# Mutating an antibody Fv against a copper(I)-binding protein

The target is a copper(I)-binding protein: MKKLVLAVGLAGIVYAQPKIEIKNAWVREVPPVSSMSAAYMIIENKGDQPDKLLSASTSIAKVVEIHKTVGGKMRRVKALEIPPGKSVELKPGGYHLMLINLVQKPKEGQKVELTLKFEKSGEVKVQADVKKSEEKGHEGHHHH

The starting Fv, numbered sequentially along each chain: VH: QVQLQESGPGLVKPSQTLSLTCSFSGFSISDYNYVYGWIRQPSGKGLEWLAYINGFDKKYYNPSLKSRLTISKDTSKNQVSLKITSVTAADTAVYFCARANMNAIDYWGQGTLVTVSS VL: DIQMTQSTSSLSASVGDRVTITCRASQRISGNLAWYQQKPGKAVKLLIYYAKDLESGVPSRFSGSGSGTDYTLTISSLQQEDFATYFCQQLYSIPLTFGQGTKLEIK

The predicted pose of the binder on its target:
Amino acid sequence: MKKLVLAVGLAGIVYAQPKIEIKNAWVREVPPVSSMSAAYMIIENKGDQPDKLLSASTSIAKVVEIHKTVGGKMRRVKALEIPPGKSVELKPGGYHLMLINLVQKPKEGQKVELTLKFEKSGEVKVQADVKKSEEKGHEGHHHH
Amino acid sequence: QVQLQESGPGLVKPSQTLSLTCSFSGFSISDYNYVYGWIRQPSGKGLEWLAYINGFDKKYYNPSLKSRLTISKDTSKNQVSLKITSVTAADTAVYFCARANMNAIDYWGQGTLVTVSS
Amino acid sequence: DIQMTQSTSSLSASVGDRVTITCRASQRISGNLAWYQQKPGKAVKLLIYYAKDLESGVPSRFSGSGSGTDYTLTISSLQQEDFATYFCQQLYSIPLTFGQGTKLEIK
Repeated sequence: MKKLVLAVGLAGIVYAQPKIEIKNAWVREVPPVSSMSAAYMIIENKGDQPDKLLSASTSIAKVVEIHKTVGGKMRRVKALEIPPGKSVELKPGGYHLMLINLVQKPKEGQKVELTLKFEKSGEVKVQADVKKSEEKGHEGHHHH
Repeated sequence: QVQLQESGPGLVKPSQTLSLTCSFSGFSISDYNYVYGWIRQPSGKGLEWLAYINGFDKKYYNPSLKSRLTISKDTSKNQVSLKITSVTAADTAVYFCARANMNAIDYWGQGTLVTVSS
Repeated sequence: DIQMTQSTSSLSASVGDRVTITCRASQRISGNLAWYQQKPGKAVKLLIYYAKDLESGVPSRFSGSGSGTDYTLTISSLQQEDFATYFCQQLYSIPLTFGQGTKLEIK
């Protein structure tokens, strides 16, 4: 009597995981005496599990930190949670990546590679455009 | 409240070293979002940038004066200092301490007059 | 070095006037320009950064404009307290250089 092997039902069991996608990444052009800059982006989690941004790196700076601006003051945070099905925006006046001790000065028109390290998704690389912080019209400060 | 206070000798003889100190209050100079340094203004003349130092002790000097300038900071005293060697009458000026963010100098000291005279 | 030129060294005006002060860079500075106000016996004050952004606490009668090499500071309706010397500064390259200043005097 052959034992019926139920090879059924293993497909589709295992897909509770984050799905990180990075949009609109940019790095601020800064004066040459500034030894730091900031990076901004939208971090989407299209998955059904949370993830956390733990750290980041780039070849243009010795240190990258996650910061939050509160009441005009910047504060380092240890990790940034990305809830499932949500987006977290890094923007001027909010959360941002601080590029500290610049070894190359970003100039408008260049691209900078950022490597983001997530708790579950691992390393995600993104190309960021170098921009001036202000892209005026009278639309205000939508996309800084 | 952020305040910057210059301290200097008032009078310095030619060929000597001019030493200046800026004391910061209401703010820590270990904050790496800023650079700290010195601007001078000779009587009736324009402003001249001298030097900046950041929270990681990276130093930036005006190239025309670099060989005579030394900028330093003492985080424990919350002070930034400037030395100018081999002074002449051309170094007579009001010396301003400055804090700059990524955009501009957002705080200036009141300035201290230094006269180089025999 | 980037030279910053304020072509007018002294400017006379009356309270209520619209005043424009110009600053020209010897090469493009991509809006990396600040405007400062200096009065005798007082600390220098930042007015405008990034060519056109108003510093917190500065009256809205002050505005900045320009791009490339040509920049202006405008005071829309001059007040008694606005009589001062005004400097531009470029922050694009070392050395960080200032304009020679424009002294705004009472007519």

All structures and binding outcomes here are computed predictions, not measurements.

## Trial 1: aspartate in place of heavy Asn54, glutamate in place of light Ser93

Q: Is heavy Asp54 with light Glu93 predicted to bring a gain in affinity?

A: Yes, predicted affinity improves, and this variant becomes the incumbent, the design that further mutations build on. Heavy Asn54 only rests against target Ser35, whereas aspartate, a good acceptor, hydrogen-bonds to it. Heavy Lys58 and Tyr60 add hydrogen bonds to target Asn101 and Ser35, respectively. Light Glu93 grazes target Pro32, as serine does, and also Lys107. The contacts point to the aspartate, but neither mutation is tested alone.

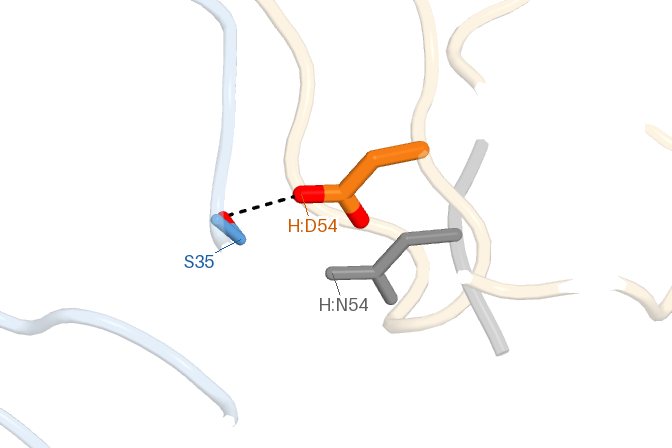
Aspartate in place of heavy Asn54 by target Ser35, with the old side chain gray, the new one orange and the target blue. Dashes in these pictures mark polar contacts in a single prediction; some don't hold up in repeat predictions, and the text doesn't count them.

## Trial 2: serine in place of heavy Phe56, tryptophan in place of light Glu93

Q: Are heavy Ser56 and light Trp93 together expected to enhance or reduce affinity?

A: They are expected to reduce it greatly, so the incumbent stays. Heavy Phe56 lies against target Ser35, Ile100 and Asn101, while light Glu93 is peripheral. The variant cannot be placed reliably on the target. Serine may leave the ring's patch uncovered, though the bulky tryptophan could also interfere.

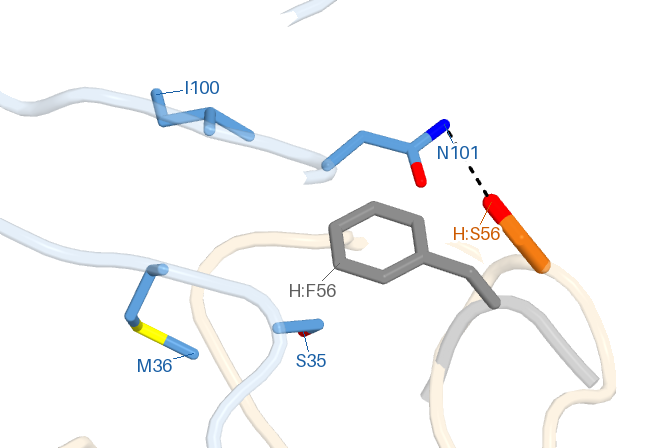
Serine in place of heavy Phe56, with target Ser35, Met36, Ile100 and Asn101.

## Trial 3: arginine in place of heavy Lys58, tryptophan in place of heavy Asn103

Q: Do heavy Arg58 and Trp103 strengthen the binder's modelled hold?

A: No, predicted binding gets much weaker, and both are dropped. In the incumbent, heavy Lys58 hydrogen-bonds to target Asn101 and the Leu102 backbone, and heavy Asn103 to target Arg28. Larger side chains may not fit these polar contacts, but the variant yields no dependable structure to check.

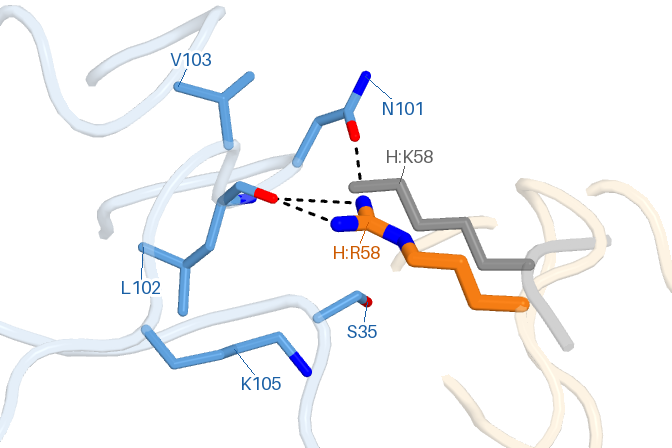
Arginine in place of heavy Lys58, with target Asn101, Leu102 and Lys105.

## Trial 4: valine in place of heavy Tyr32, leucine in place of heavy Tyr60

Q: With heavy Val32 and Leu60, is the binder predicted to become less sticky?

A: Yes, far less sticky in the prediction, so the incumbent stands. Heavy Tyr32 touches target Met36, while heavy Tyr60 meets target Val33 and hydrogen-bonds to Ser35 and Lys105. The variant's placement is uncertain, but both replacements are shorter and lack a hydroxyl, so they plausibly give up reach and hydrogen bonding.

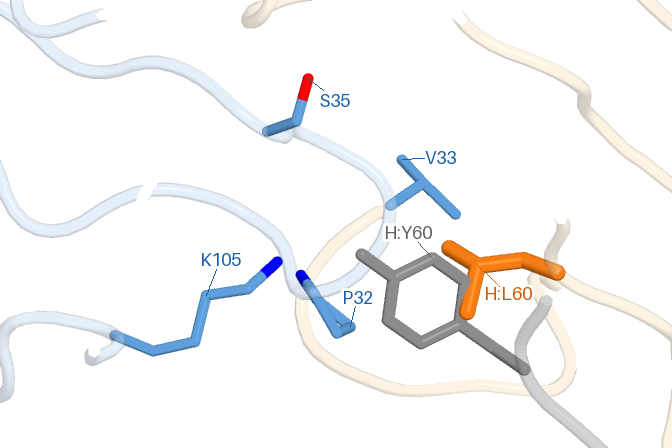
Leucine in place of heavy Tyr60, with target Pro32, Val33, Ser35 and Lys105.

## Trial 5: phenylalanine in place of heavy Tyr32, threonine in place of heavy Ile105

Q: Does the variant with heavy Phe32 and Thr105 retain, exceed or fall short of the incumbent's predicted binding?

A: It is predicted to exceed it, and both mutations carry forward. Heavy position 32 meets target Met36 with either ring, and heavy position 105 has no lasting target contact before or after. The binder shifts, bringing heavy Trp49 against target Val33, light Tyr92 against target Lys107 and light Leu96 against target Pro32. The benefit may be indirect and cannot be assigned to either mutation.

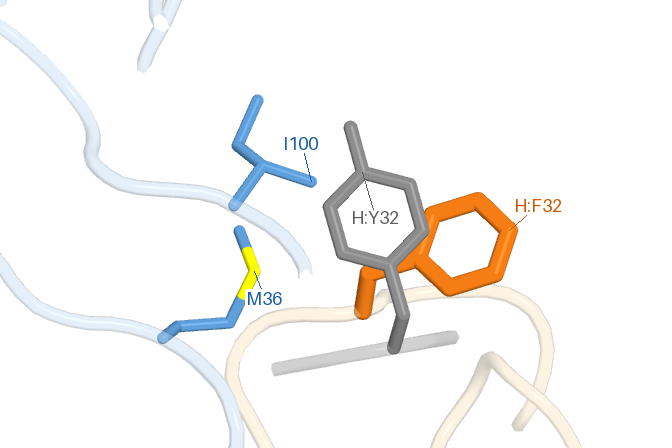
Phenylalanine in place of heavy Tyr32, with target Met36 and Ile100.

## Trial 6: phenylalanine in place of heavy Val35

Q: Is heavy Phe35 predicted to be a gain-of-affinity mutation?

A: No, computed affinity falls sharply, and valine stays. Heavy Val35 sits against target Val33, which several binder side chains surround. No trustworthy complex emerges for the variant, perhaps because a rigid ring crowds the space that target Val33 needs.

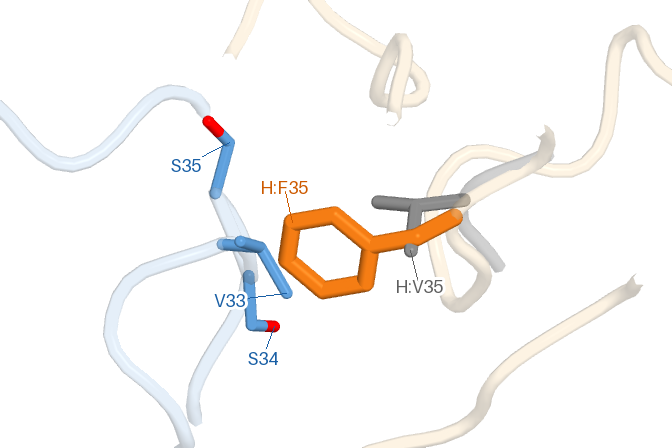
Phenylalanine in place of heavy Val35, laid onto the earlier design's pose, with target Val33, Ser34 and Ser35.

## Trial 7: histidine in place of heavy Ala100

Q: Is heavy His100 expected to enhance or reduce affinity?

A: It is expected to enhance it, and it joins the incumbent. Alanine at this CDR-H3 position makes no steady contact, whereas histidine reaches target Pro31 and Val33. As the binder resettles, heavy Val35 and Trp49 lose their packing on target Val33, and light Tyr92 its packing on target Lys107. A flat ring against the nonpolar target loop appears to outweigh those losses.

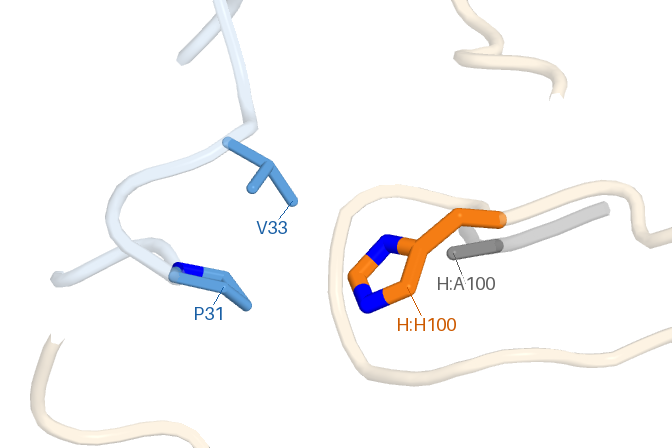
Histidine in place of heavy Ala100, with target Pro31 and Val33.

## Trial 8: tyrosine in place of heavy Phe56

Q: Does heavy Tyr56 strengthen the binder's modelled hold?

A: No, predicted binding weakens, so phenylalanine remains. Heavy Phe56 now covers target Ser35, Met36, Ile100 and Asn101, while tyrosine keeps only Met36 and Ile100. Heavy Met102 also loses target Met36, although heavy Trp49 and light Tyr92 regain their packing. The added hydroxyl may keep the ring from seating fully.

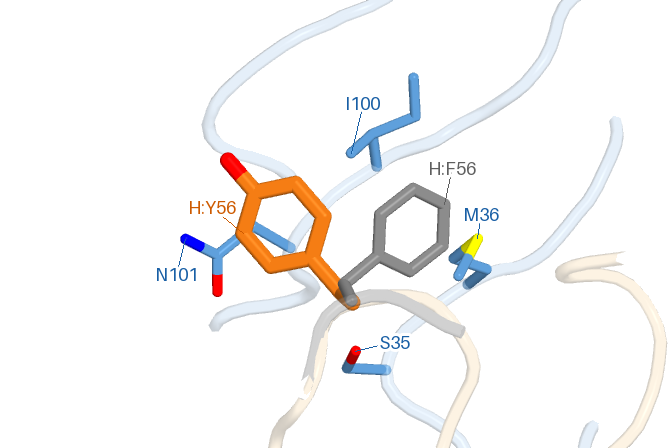
Tyrosine in place of heavy Phe56, the old binder laid onto the new pose, with target Ser35, Met36, Ile100 and Asn101.

## Trial 9: leucine in place of light Glu93

Q: With light Leu93, is the binder predicted to become less sticky?

A: No, it is predicted to be about equally sticky, and the incumbent keeps glutamate. Both side chains merely brush target Pro32. Leucine also skims target Lys107, against which light Tyr92 now packs. Trading a charge for a hydrocarbon probably matters little because this position lies at the rim.

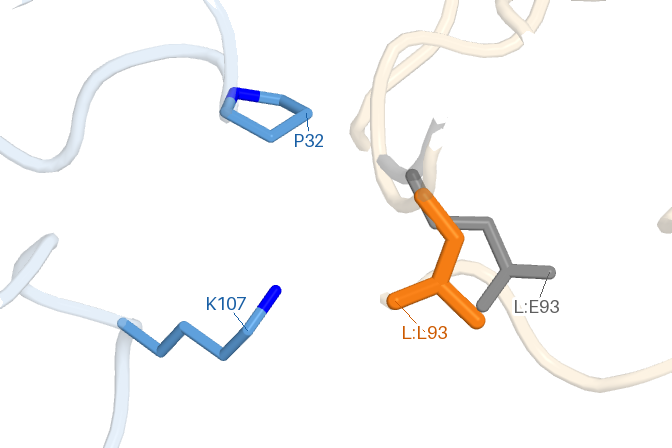
Leucine in place of light Glu93, with target Pro32 and Lys107.

## Trial 10: tryptophan in place of light Tyr50

Q: Does the light Trp50 variant retain, exceed or fall short of the incumbent's predicted binding?

A: It is predicted to fall short and is set aside. Light Tyr50, in CDR-L2, hydrogen-bonds to the target Glu29 backbone and leans on Lys132. Tryptophan contacts target Glu29, Val30 and Lys132 but loses that bond, and the bond from heavy Asn103 to target Arg28 goes too. Broader packing and renewed hydrogen bonds from heavy Lys58 apparently do not compensate.

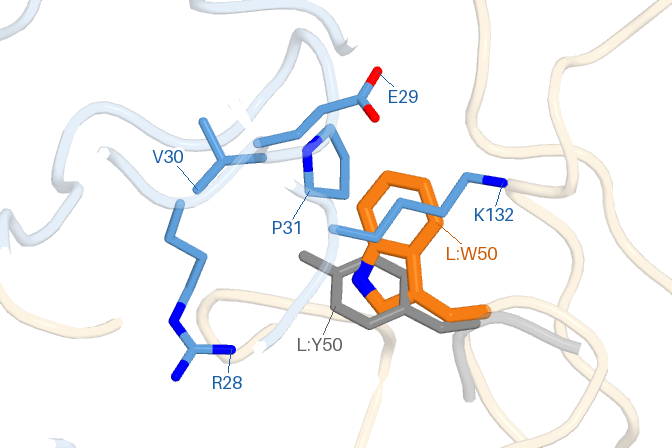
Tryptophan in place of light Tyr50, with target Arg28, Glu29, Val30 and Lys132.

## Trial 11: glutamine in place of heavy Asp54

Q: Is heavy Gln54 predicted to be a gain-of-affinity mutation?

A: No, it reduces predicted affinity, and aspartate stays. Glutamine still touches target Ser35 but hydrogen-bonds to Asn101 instead. The binder moves: the backbone at heavy Phe32 and Asn33 bonds to target Ser35, while heavy Phe56 leaves target Ser35, Met36 and Ile100. The longer side chain seems to find its new partner at the nearby ring's expense.

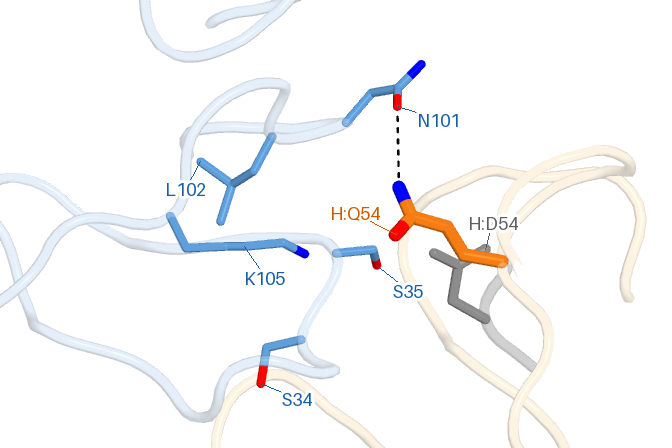
Glutamine in place of heavy Asp54, with target Ser34, Ser35 and Asn101.

## Trial 12: arginine in place of heavy Asn33

Q: Is heavy Arg33 expected to enhance or reduce affinity?

A: It is expected to do neither, so the incumbent is unchanged. Heavy Asn33, in CDR-H1, only just reaches target Met36, Met74 and Met98, while the longer arginine settles against Met74. The heavy Phe32 backbone gains a hydrogen bond to target Ser35, but heavy Asp54 loses its own, and heavy Phe56 leaves target Met36. Gains and losses may cancel.

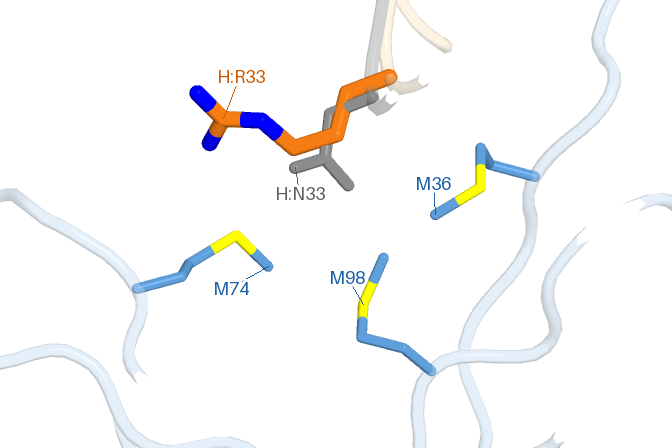
Arginine in place of heavy Asn33, with target Met36, Met74 and Met98.

## Trial 13: phenylalanine in place of heavy Asn33, tyrosine in place of heavy Met102

Q: Do heavy Phe33 and Tyr102 strengthen the binder's modelled hold?

A: No, predicted binding gets weaker, and neither is kept. Phenylalanine turns faint contacts with target Met36 and Met98 into packing. Tyrosine keeps methionine's contacts with target Arg28, Met36 and Ser37 and adds His144. As in trial 10, however, heavy Lys58 regains hydrogen bonds while heavy Asn103 loses its bond to target Arg28. That loss may be the cost, and either mutation could cause it.

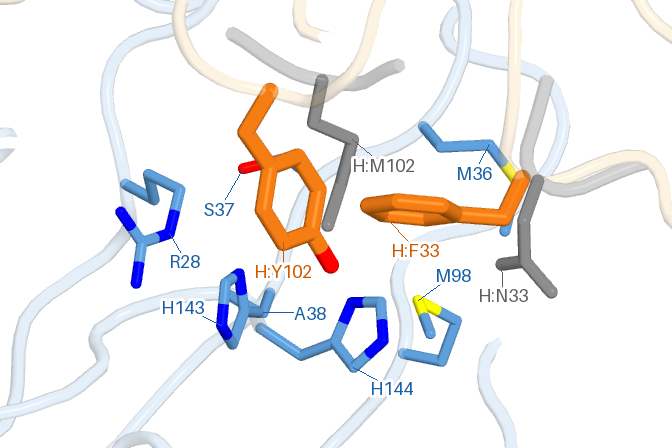
Tyrosine in place of heavy Met102 and phenylalanine in place of heavy Asn33, with target Arg28, Met36, Ser37, Met98 and His144.

## Trial 14: methionine in place of both heavy Val35 and heavy Asn103

Q: With heavy Met35 and Met103, is the binder predicted to become less sticky?

A: Yes, it is predicted to be much less sticky, and the incumbent holds. Heavy position 35 stays marginal beside target Val33. Heavy Met103 trades asparagine's hydrogen bond to target Arg28 for packing against Arg28 and Val30. The binder shifts and finds some new contacts, but heavy Tyr52 loses target Val33, and target Ser35 loses its bond to heavy Asp54 and its packing with heavy Phe56. This disruption of CDR-H2 may explain the drop, whichever mutation drives it.

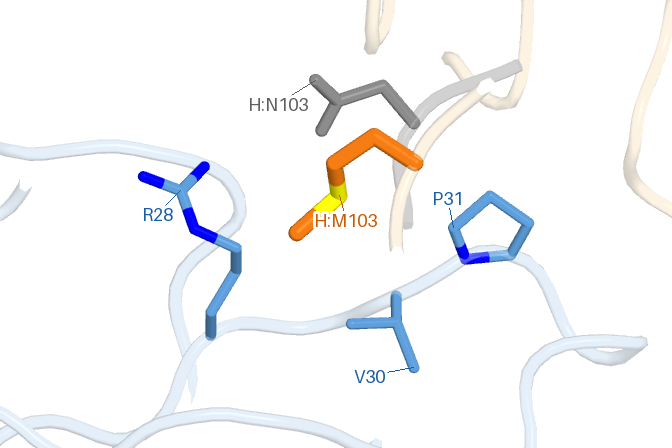
Methionine in place of heavy Asn103, with target Arg28, Val30 and Pro31.

## Trial 15: tyrosine in place of light Gly31, glutamate in place of light Tyr92

Q: Does the variant with light Tyr31 and Glu92 retain, exceed or fall short of the incumbent's predicted binding?

A: It falls short in the prediction and is discarded. Light position 31 goes from grazing target Lys132 to grazing Ser133. Light position 92 exchanges a backbone hydrogen bond to target Lys107 for a salt bridge with Lys132. The binder repositions, breaking the bond from heavy Asp54 to target Ser35 and lifting heavy Phe56 off Ser35 and Met36. The new charge pair seems not to repay those distant losses.

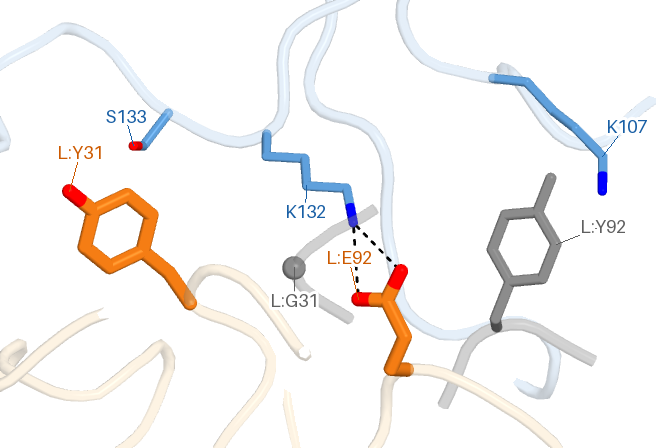
Glutamate in place of light Tyr92 and tyrosine in place of light Gly31, with target Lys107, Lys132 and Ser133.

## Trial 16: lysine in place of heavy His100, phenylalanine in place of light Ile94

Q: Is heavy Lys100 with light Phe94 predicted to bring a gain in affinity?

A: No, predicted affinity drops steeply, and the incumbent remains. Lysine gives up histidine's packing on target Pro31 and Val33 and scarcely reaches Ser34. Light Phe94 keeps target Val33 but loses Pro32, which light Tyr92 picks up. The binder shifts, and heavy Tyr52, Asp54 and Phe56 again lose contacts. A charge beside the nonpolar loop, an oversized ring, or both could be responsible.

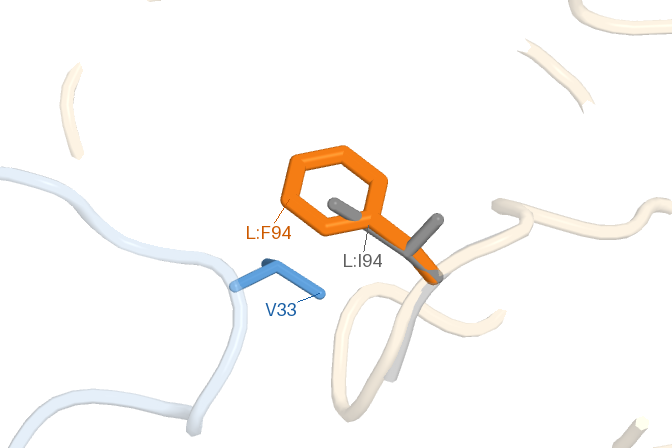
Phenylalanine in place of light Ile94, the old binder laid onto the new pose, with target Val33.

## The resulting design

The best design comes from trial 7 and is predicted to bind far better than the start. It carries heavy Phe32, Asp54, His100 and Thr105, and light Glu93.

Its sequence: VH: QVQLQESGPGLVKPSQTLSLTCSFSGFSISDFNYVYGWIRQPSGKGLEWLAYIDGFDKKYYNPSLKSRLTISKDTSKNQVSLKITSVTAADTAVYFCARHNMNATDYWGQGTLVTVSS VL: DIQMTQSTSSLSASVGDRVTITCRASQRISGNLAWYQQKPGKAVKLLIYYAKDLESGVPSRFSGSGSGTDYTLTISSLQQEDFATYFCQQLYEIPLTFGQGTKLEIK

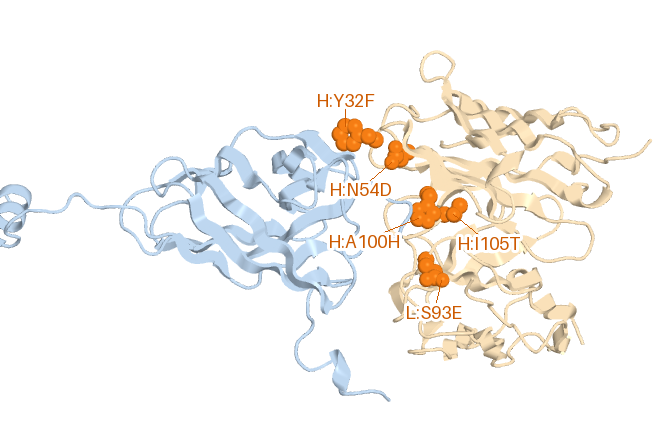
The final complex, with the target pale blue, the binder pale orange and side chains that differ from the start as orange spheres.

## What this target wants from a binder

The predictions favor close packing around the target's nonpolar Pro31, Pro32 and Val33, supplied by rings at heavy Tyr52, Tyr60 and His100 and aliphatic side chains at light Leu91, Ile94 and Leu96. Nearby, heavy position 35 does better with valine than phenylalanine. Heavy Phe56, a ring without a hydroxyl, suits the patch at target Met36 and Ile100, and flexible heavy Met102 spans target Arg28, Met36 and Ser37.

They also favor well-placed hydrogen bonds: short heavy Asp54 to target Ser35, heavy Asn103 to target Arg28, and light Tyr50 to the target Glu29 backbone. Heavy position 33 and light position 93 tolerate some change. The predictions argue against added bulk or new contacts that sacrifice these bonds or unseat heavy Phe56.